# An antibody Fv against an OmpA-like domain

The target, an OmpA-like domain-containing protein from Weeksellaceae: MPPLKDQWYNFDNVNFKMGSTNQLEAGSAEQVANLVAILKAYPDAKIKIGGYTDKTGDAAVNKEISQKRADFIKGELAKAGVGAQVVSAEGYGSEFAKVPAEASDEERAADRKMAVRFTK

The starting Fv: VH: QVQLVQSGAEVKKPGASVKLSCKASGFTSRRDAISWVRQAPGQGLEWMGEILPYYGSANYAQKFQGRVTITADTSTSTAYMELSSLRSEDTAVYYCARENGGSGGFPDSGDADYLDSWGQGTLVTVSS VL: DIQMTQSPSSLSASVGDKVTITCHASQGIYEALAWYQQKPGKAPKPLIYAADILASGVPSRFSGGGSGADYTLTISSLQPEDFATYYCQQSINNRLTFGQGTKVEIK

Folding the sequences together gives this model.
């Protein structure tokens, strides 16, 4: 088993349907379930949840949407009995987006994601 | 591992411009960024700006806005930095540095932004 | 732009000492913080990113920590090769800023 503090877990495949803060795209529920299984297997492990948008739209709105999405994932983990292992859930909006707003939707998609980080 | 090789030292007079080059061994992602960072003698590191070469989009530190232009040529994997209206306080070593854009700069995903590869530096001396 | 202030500006230490360097940001930076080591005549070398993750090949005596606006770099047992200048750097909104540096000298 890999050591948890050196293990990065990326939720690149956990996506929300367009404009949604509580509806996941197909396949994303499986990734949430995988995270639940890991947290149950390692009950002392703690995580931080981060939400990210691309550079399109209003910065303040993007911050709110990403926060709601992070809170939604935290809520799903709590429903699964692992909510105590979530240290924080934070929406970053577009503050870490790399791709220009003028680029295609396909290129901006990599900036739109949910991510988790195992803490000590 | 990306290698960054910079152009050679330059000596310039006040009021001139200088254009430095930074050749990368390759870009691994359309999200890769090249930053320019300078260091005056005995001083700290100072970020000047960055470019995303595939998009041609650059952004600059406030201090250098209006004097610096950063460009790139993806066909040669080369970034350029031009600094105009040179003064003696522009005497410094100029570094280029790369940020791997494949995973982005997400602090909670383990792929946070940092400059993981640096060129050897180019000394620019501005003297009358 | 976000301002980064390191403390101390310099320090003297002996081989084997524990060294702690701090970095204060003018606002919270969500742990988007890196640390670099620079020796004279050389380009900086990454040590830590995301506040507490060691870059590839960095010895385990280096560690990072902190949150919000306040961060630390710790060298648990200083080695002769660790005498260098150390810089922190934040990256919010793709606009990097560096701390002014901390020079670690042999006592």
């Amino acid at each position: 088993m890999p050591p948890l503090k050196d293990q990065w877990y990326n939720f690149d495949n956990v996506n929300f349907k367009m404009g949604s803060t509580n509806q996941l795209e197909a396949g994303s529920a499986e990734q949430v379930a995988n995270l639940v299984a890991i947290l149950k297997a390692y009950p002392d492990a703690k995580i931080k949840i981060g939400g990210y948008t691309d550079k399109t739209g209003d910065a303040a709105v993007n911050k709110e949407i990403s926060q709601k999405r992070a809170d939604f994932i935290k809520g799903e983990l709590a429903k699964a009995g692992v909510g105590a292992q979530v240290v924080s859930a934070e929406g970053y909006g577009s503050e870490f987006a790399k791709v220009p707003a003028e680029a295609s939707d396909e290129e901006r998609a990599a900036d739109r994601k949910m991510a988790v980080r195992f803490t000590k | 591992q990306v290698q960054l090789v910079q152009s050679g030292a330059e000596v310039k007079k006040p009021g001139a411009s200088v254009k430095l080059s930074c050749k990368a061994s390759g870009f691994t992602s359309r999200r890769d960024a090249i930053s320019w960072v300078r260091q005056a003698p005995g001083q700290g590191l100072e970020w000047m700006g960055e470019i995303l070469p595939y998009y041609g989009s650059a952004n600059y530190a406030q201090k250098f806005q209006g004097r610096v232009t950063i460009t790139a040529d993806t066909s040669t994997s080369t970034a350029y930095m031009e600094l105009s209206s040179l003064r003696s306080e522009d005497t410094a070593v100029y570094y280029c540095a790369r940020e791997n854009g494949g995973s982005g700069g997400f602090p909670d995903s383990g792929d946070a932004d940092y400059l993981d590869s640096w060129g050897q530096g180019t000394l620019v001396t501005v003297s009358s | 732009d976000i301002q980064m202030t390191q403390s101390p500006s310099s320090l003297s230490a002996s081989v084997g000492d524990k060294v702690t360097i701090t970095c204060h940001a003018s606002q919270g930076i969500y742990e988007a913080l890196a640390w670099y080591q620079q020796k004279p005549g050389k380009a900086p070398k990454p040590l830590i990113y995301a506040a507490d993750i060691l870059a590839s090949g960095v010895p385990s005596r280096f560690s990072g920590g902190g949150s919000g606006a306040d961060y630390t770099l710790t060298i648990s047992s200083l080695q002769p090769e660790d005498f260098a200048t150390y810089y922190c750097q934040q990256s919010i909104n793709n606009r990097l800023t560096f701390g002014q540096g901390t020079k670690v000298e042999i006592k």

Binder residues are marked HC (heavy chain) or LC (light chain), and unmarked residues belong to the target. Numbering is sequential along each chain.

The site spans strands bearing W8, K48, A115 and R117, a loop running through Y92, E95, F96, K98 and P100, and the acidic helix residues E107 and D111. All structures and effects here are computed, so each verdict comes from a prediction and not from an experiment. Each variant is built on and compared with the template, the best design so far.

## Along the target loop and helix

HC Y55S, in CDR-H2, makes the modelled interaction much weaker. The tyrosine lies against target V99, P100, A103 and E107, and with serine the Fv has no reliable placement. This largely nonpolar patch probably needs a broad side chain to cover it.

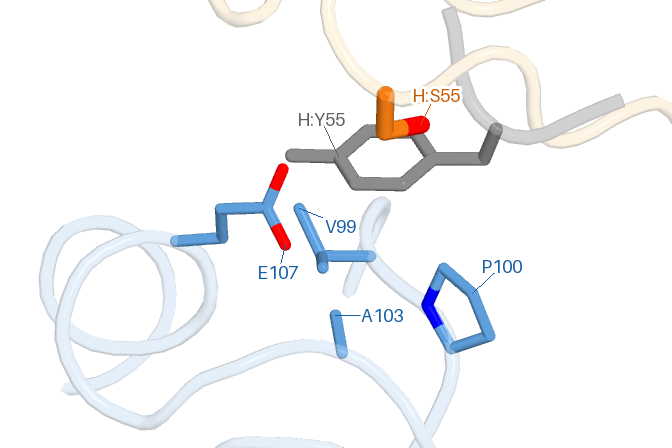
HC Y55S beside V99, P100, A103 and E107, with the old side chain gray, the new one orange and target residues blue. Each close-up shows one of several predicted models, with close polar atoms joined by dashes; the description keeps to bonds found in a majority of the models.

LC Q27R, in CDR-L1, is predicted to improve binding. Glutamine has no lasting partner, whereas the longer, positive arginine forms a salt bridge with target E95, the likely source of the gain. This variant becomes the template.

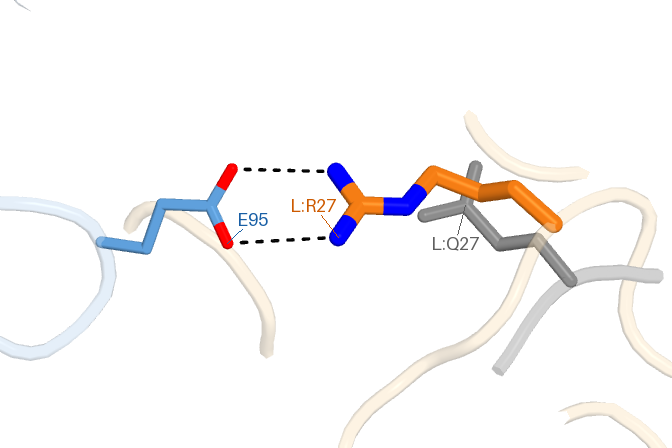
LC Q27R beside target E95.

Combining HC P107Q, LC R27K and LC N93Y gives a far poorer predicted binder. In the template, the CDR-H3 proline touches W8, N10 and A115, the arginine pairs with E95, and the CDR-L3 asparagine makes a backbone hydrogen bond to E95. The variant has no dependable pose, and blame cannot be divided among the three.

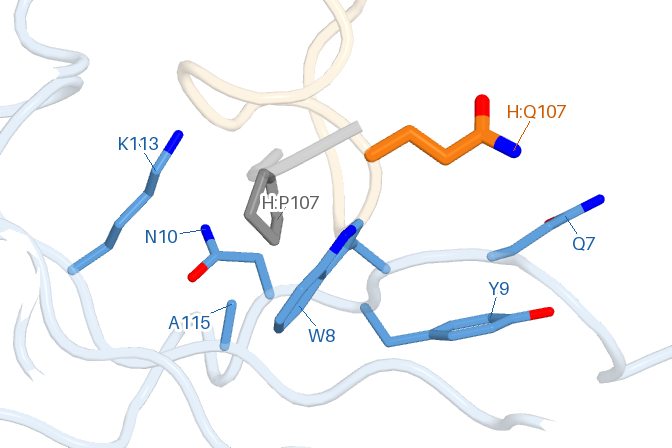
HC P107Q near target W8, N10 and A115, with the variant laid onto the earlier pose.

With HC R30Y, HC R31F and LC N94L, predicted affinity is much lower. The CDR-H1 arginines form salt bridges to target E107 and D111, and LC N94 hydrogen-bonds to K55. The replacements cannot reproduce these bonds, which may be why no convincing complex emerges.

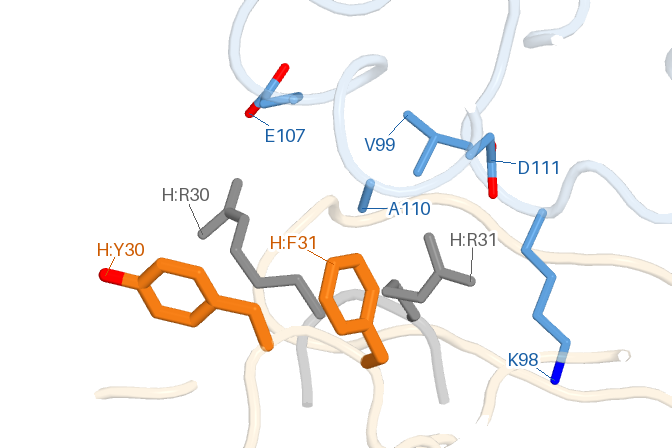
HC R30Y and HC R31F near target K98, E107 and D111.

## CDR-H3, CDR-L3 and the strand surface

HC E99D, HC D113S and LC I92V together are expected to enhance affinity. Both CDR-H3 positions give up salt bridges to K98, LC D52 loses its bridge to R117, and the valine keeps E95 but leaves F96. Meanwhile, HC F106 gains packing against K48, I49 and G50. Better seating of this ring may outweigh the losses, though no single mutation can be credited. All three enter the template.

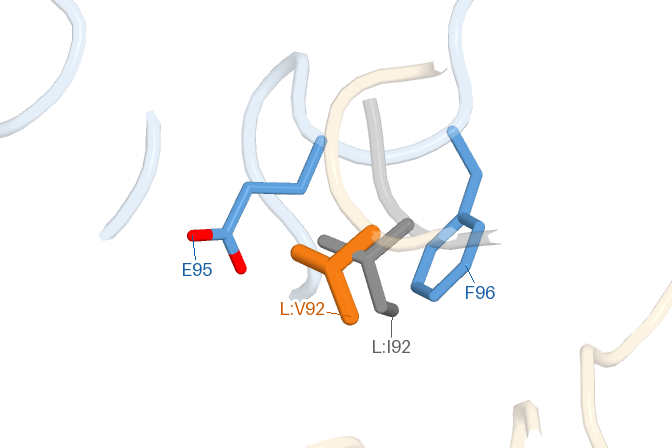
LC I92V beside target E95 and F96.

HC F106W lowers predicted affinity. Phenylalanine nestles among W8, K48, I49, G50, Y92, A115, V116 and R117, while tryptophan meets only Y9 in a shifted pose. The larger ring apparently does not fit this pocket.

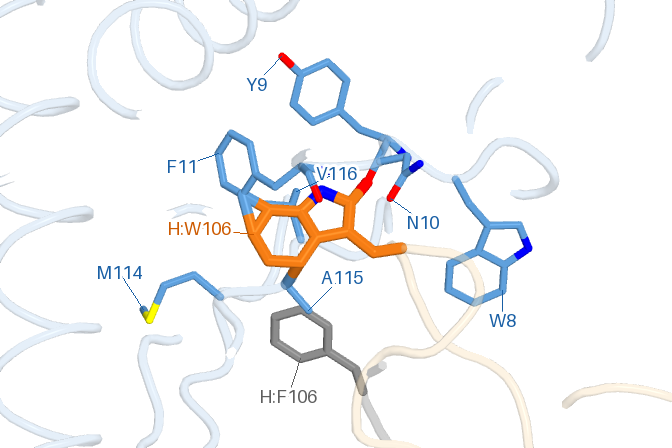
HC F106W near target W8, Y9 and A115, with the old binder laid onto the new pose.

The set HC D99Q, HC G105Y and LC N94E is predicted to impair binding severely. The glutamine finds no partner and the tyrosine reaches N10. LC 94 trades hydrogen bonds with A97 and K98 for a salt bridge to K55, and HC D111 loses its bond to W8. The new contacts seem not to repay the old.

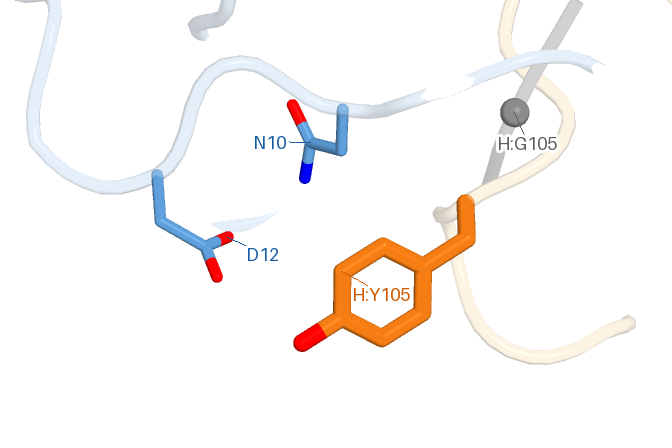
HC G105Y near target N10 and D12, with the old binder laid onto the new pose.

With HC F106E, the modelled interaction gets weaker. Glutamate keeps none of the ring's contacts, and nearby HC D108 loses its salt bridge to R117. A carboxylate is costly to bury, so it probably suits this pocket poorly despite the basic residues there.

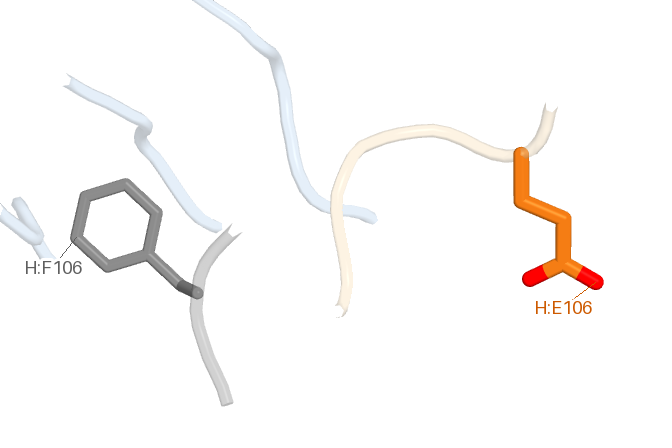
HC F106E, with the old binder laid onto the new pose and no target residue near enough to draw.

## CDR-H2 and the light-chain loops

Together, HC Y55A, HC F106V and LC Y30L make a much poorer predicted binder. They remove aromatic rings from three places: the V99 and P100 patch, the strand pocket, and the surface around Y92 and F96. No reliable pose remains, plausibly because so much packing disappears at once.

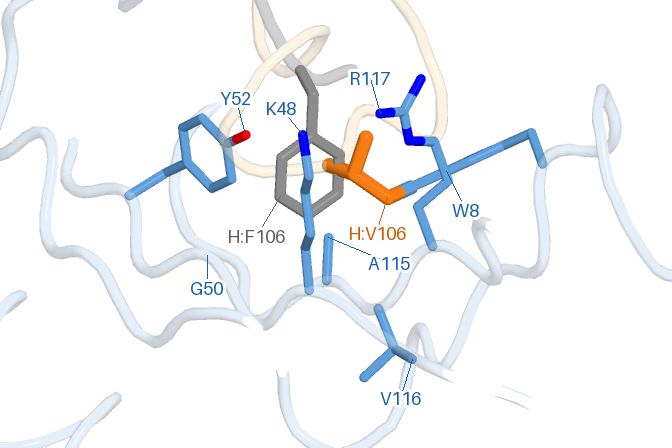
HC F106V among target W8, K48, G50, A115 and R117.

HC Y54R with LC Y30L and LC N94L is expected to reduce affinity sharply. HC Y54 only grazes E107, but LC Y30 hydrogen-bonds to E95, and LC N94 to K98 and the A97 backbone. Leucine side chains cannot make those bonds. The complex becomes uncertain, leaving each mutation's share unknown.

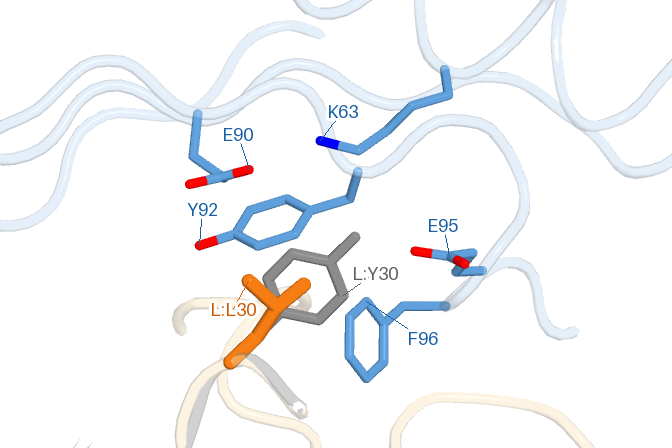
LC Y30L near target E90, Y92, E95 and F96, with the variant laid onto the earlier pose.

LC N94R alone leaves predicted affinity far lower. Arginine merely brushes E95, A97 and K98, losing both of the asparagine's hydrogen bonds. A short, neutral amide seems to match this loop better than a long, positive side chain beside K98.

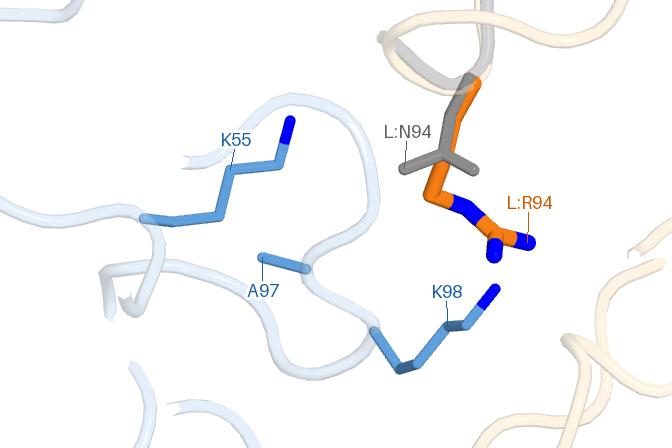
LC N94R near target K55, A97 and K98.

## CDR-H3 and the surface around target Y92

HC L115I, at the base of CDR-H3, gives a better predicted binder and joins the template. Neither side chain holds a contact with the target. Elsewhere, HC D108 loses a backbone hydrogen bond to R117 and LC N94 loses packing against K98, so the contacts do not explain the gain.

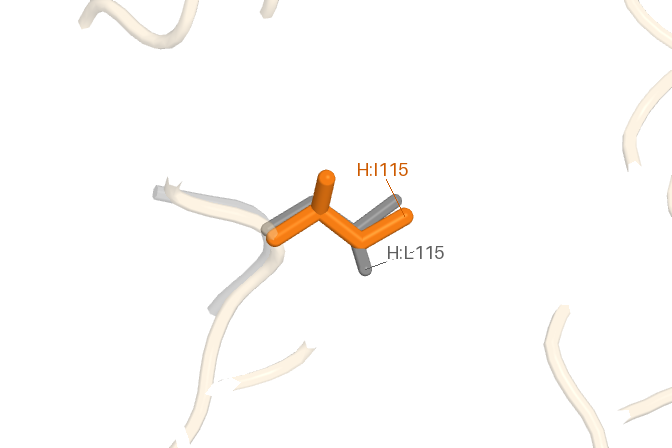
HC L115I, with no target residue near enough to draw.

When HC G101T, HC S103L and LC Y30R are combined, the modelled interaction gets much weaker. Neither new CDR-H3 side chain engages the target. The arginine forms salt bridges with E90 and E95, but leaves F96 and approaches positive K63. The pose shifts and HC F106 loses K48, changes that may outweigh the new charge pairs.

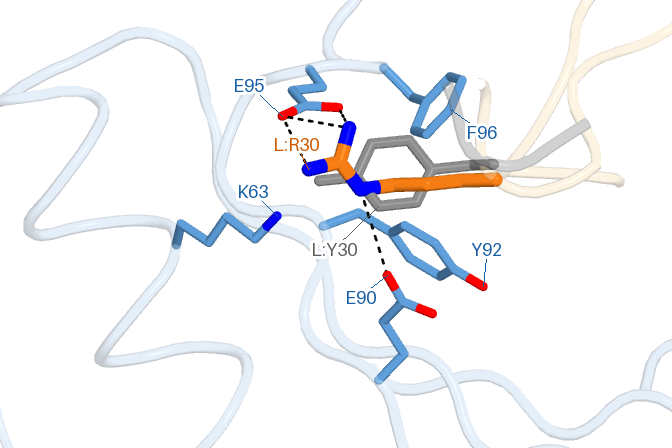
LC Y30R among target K63, E90, Y92, E95 and F96.

For HC Y55L, LC Y30F and LC N94G, predicted affinity is much lower. Leucine touches V99 and E107 but misses P100. Phenylalanine stays on Y92 and F96 without the hydrogen bond to E95, and glycine loses the bonds to A97 and K98. These losses along the loop probably add up.

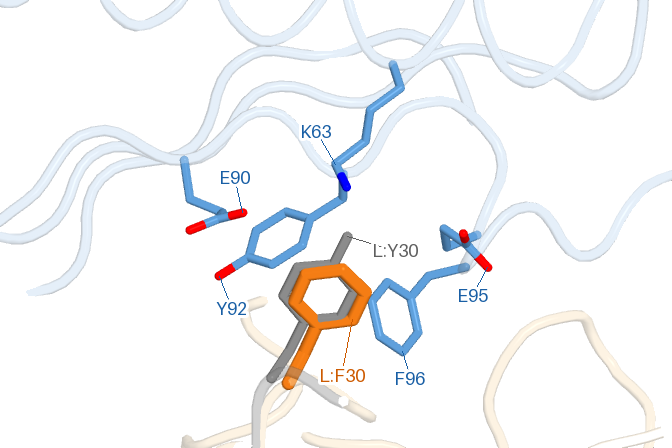
LC Y30F near target E90, Y92, E95 and F96.

HC F106L is predicted to impair binding. Leucine retains W8, Y92, A115 and R117 and adds Y52, but no longer reaches K48, I49, G50 or V116. Hydrophobicity alone appears insufficient, and the flat ring probably fills the pocket better.

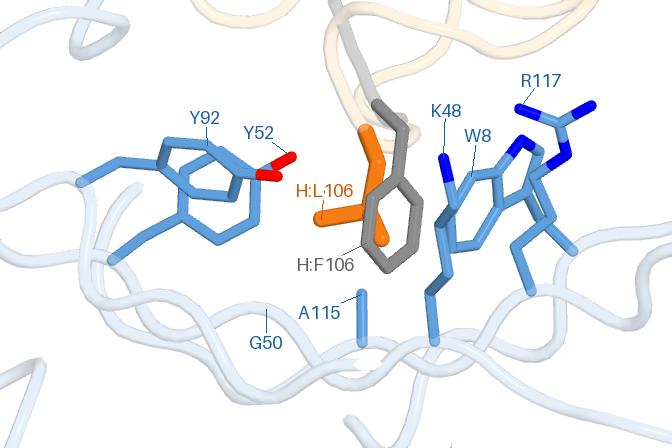
HC F106L among target W8, K48, Y52, Y92, A115 and R117.

LC V92N yields a far poorer predicted binder. Asparagine hydrogen-bonds to E95 where valine packs against it, while LC Y30 loses its hold on E95 and LC N94 its bond to K98. The new amide may disrupt its neighbors' bonding network.

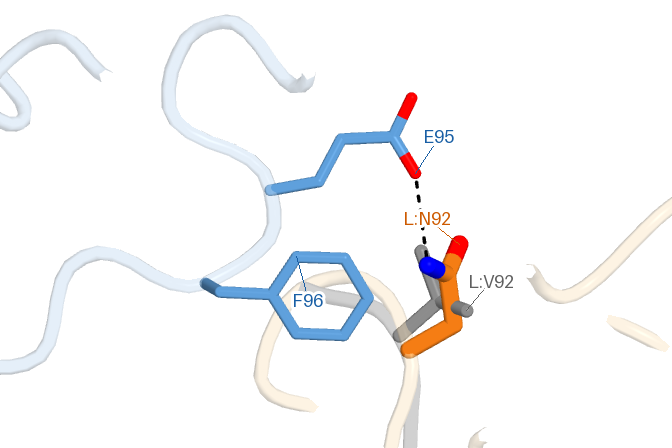
LC V92N beside target E95 and F96.

HC D108H is expected to reduce affinity greatly. Aspartate pairs with both K48 and R117, whereas histidine turns to W8, with packing and a backbone hydrogen bond, and HC D111 loses its own contacts there. The basic pair seems to call for a negative charge.

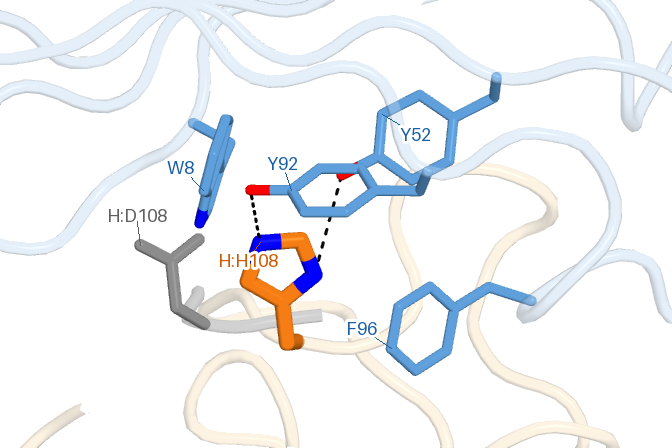
HC D108H near target W8, Y52, Y92 and F96, with the old binder laid onto the new pose.

## The whole interface

The best design carries HC E99D, HC D113S, HC L115I, LC Q27R and LC I92V, and its predicted affinity is far higher than that of the starting Fv.

Its sequence: VH: QVQLVQSGAEVKKPGASVKLSCKASGFTSRRDAISWVRQAPGQGLEWMGEILPYYGSANYAQKFQGRVTITADTSTSTAYMELSSLRSEDTAVYYCARDNGGSGGFPDSGDASYIDSWGQGTLVTVSS VL: DIQMTQSPSSLSASVGDKVTITCHASRGIYEALAWYQQKPGKAPKPLIYAADILASGVPSRFSGGGSGADYTLTISSLQPEDFATYYCQQSVNNRLTFGQGTKVEIK

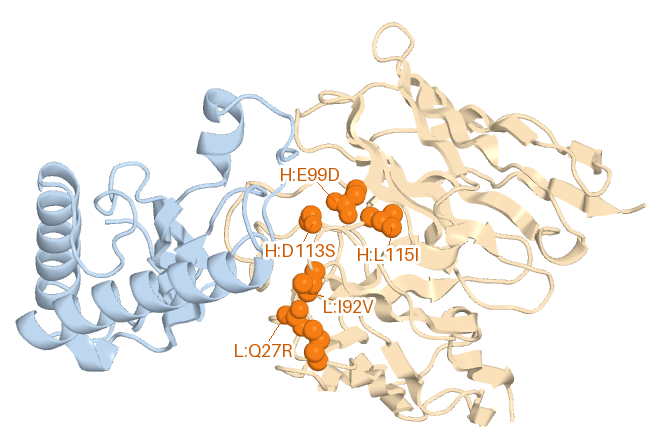
The final complex, with the target pale blue, the binder pale orange and side chains that differ from the start as orange spheres.

On the strands, the predictions favor phenylalanine at HC 106 to fill the pocket and an acid at HC 108 to pair with K48 and R117. Along the target loop, they favor tyrosine at HC 55 over V99 and P100, asparagine at LC 94 for A97 and K98, and, at E95, arginine at LC 27 and a small nonpolar residue at LC 92. Tyrosine at LC 30 and the CDR-H1 arginines also look worth keeping, although they are changed only in combinations. Isoleucine is preferred to leucine at HC 115, for reasons the contacts leave open.

The predictions argue against a larger, aliphatic or acidic residue at HC 106, a small one at HC 55, arginine at LC 94, and any new polar contact that costs established packing and hydrogen bonds.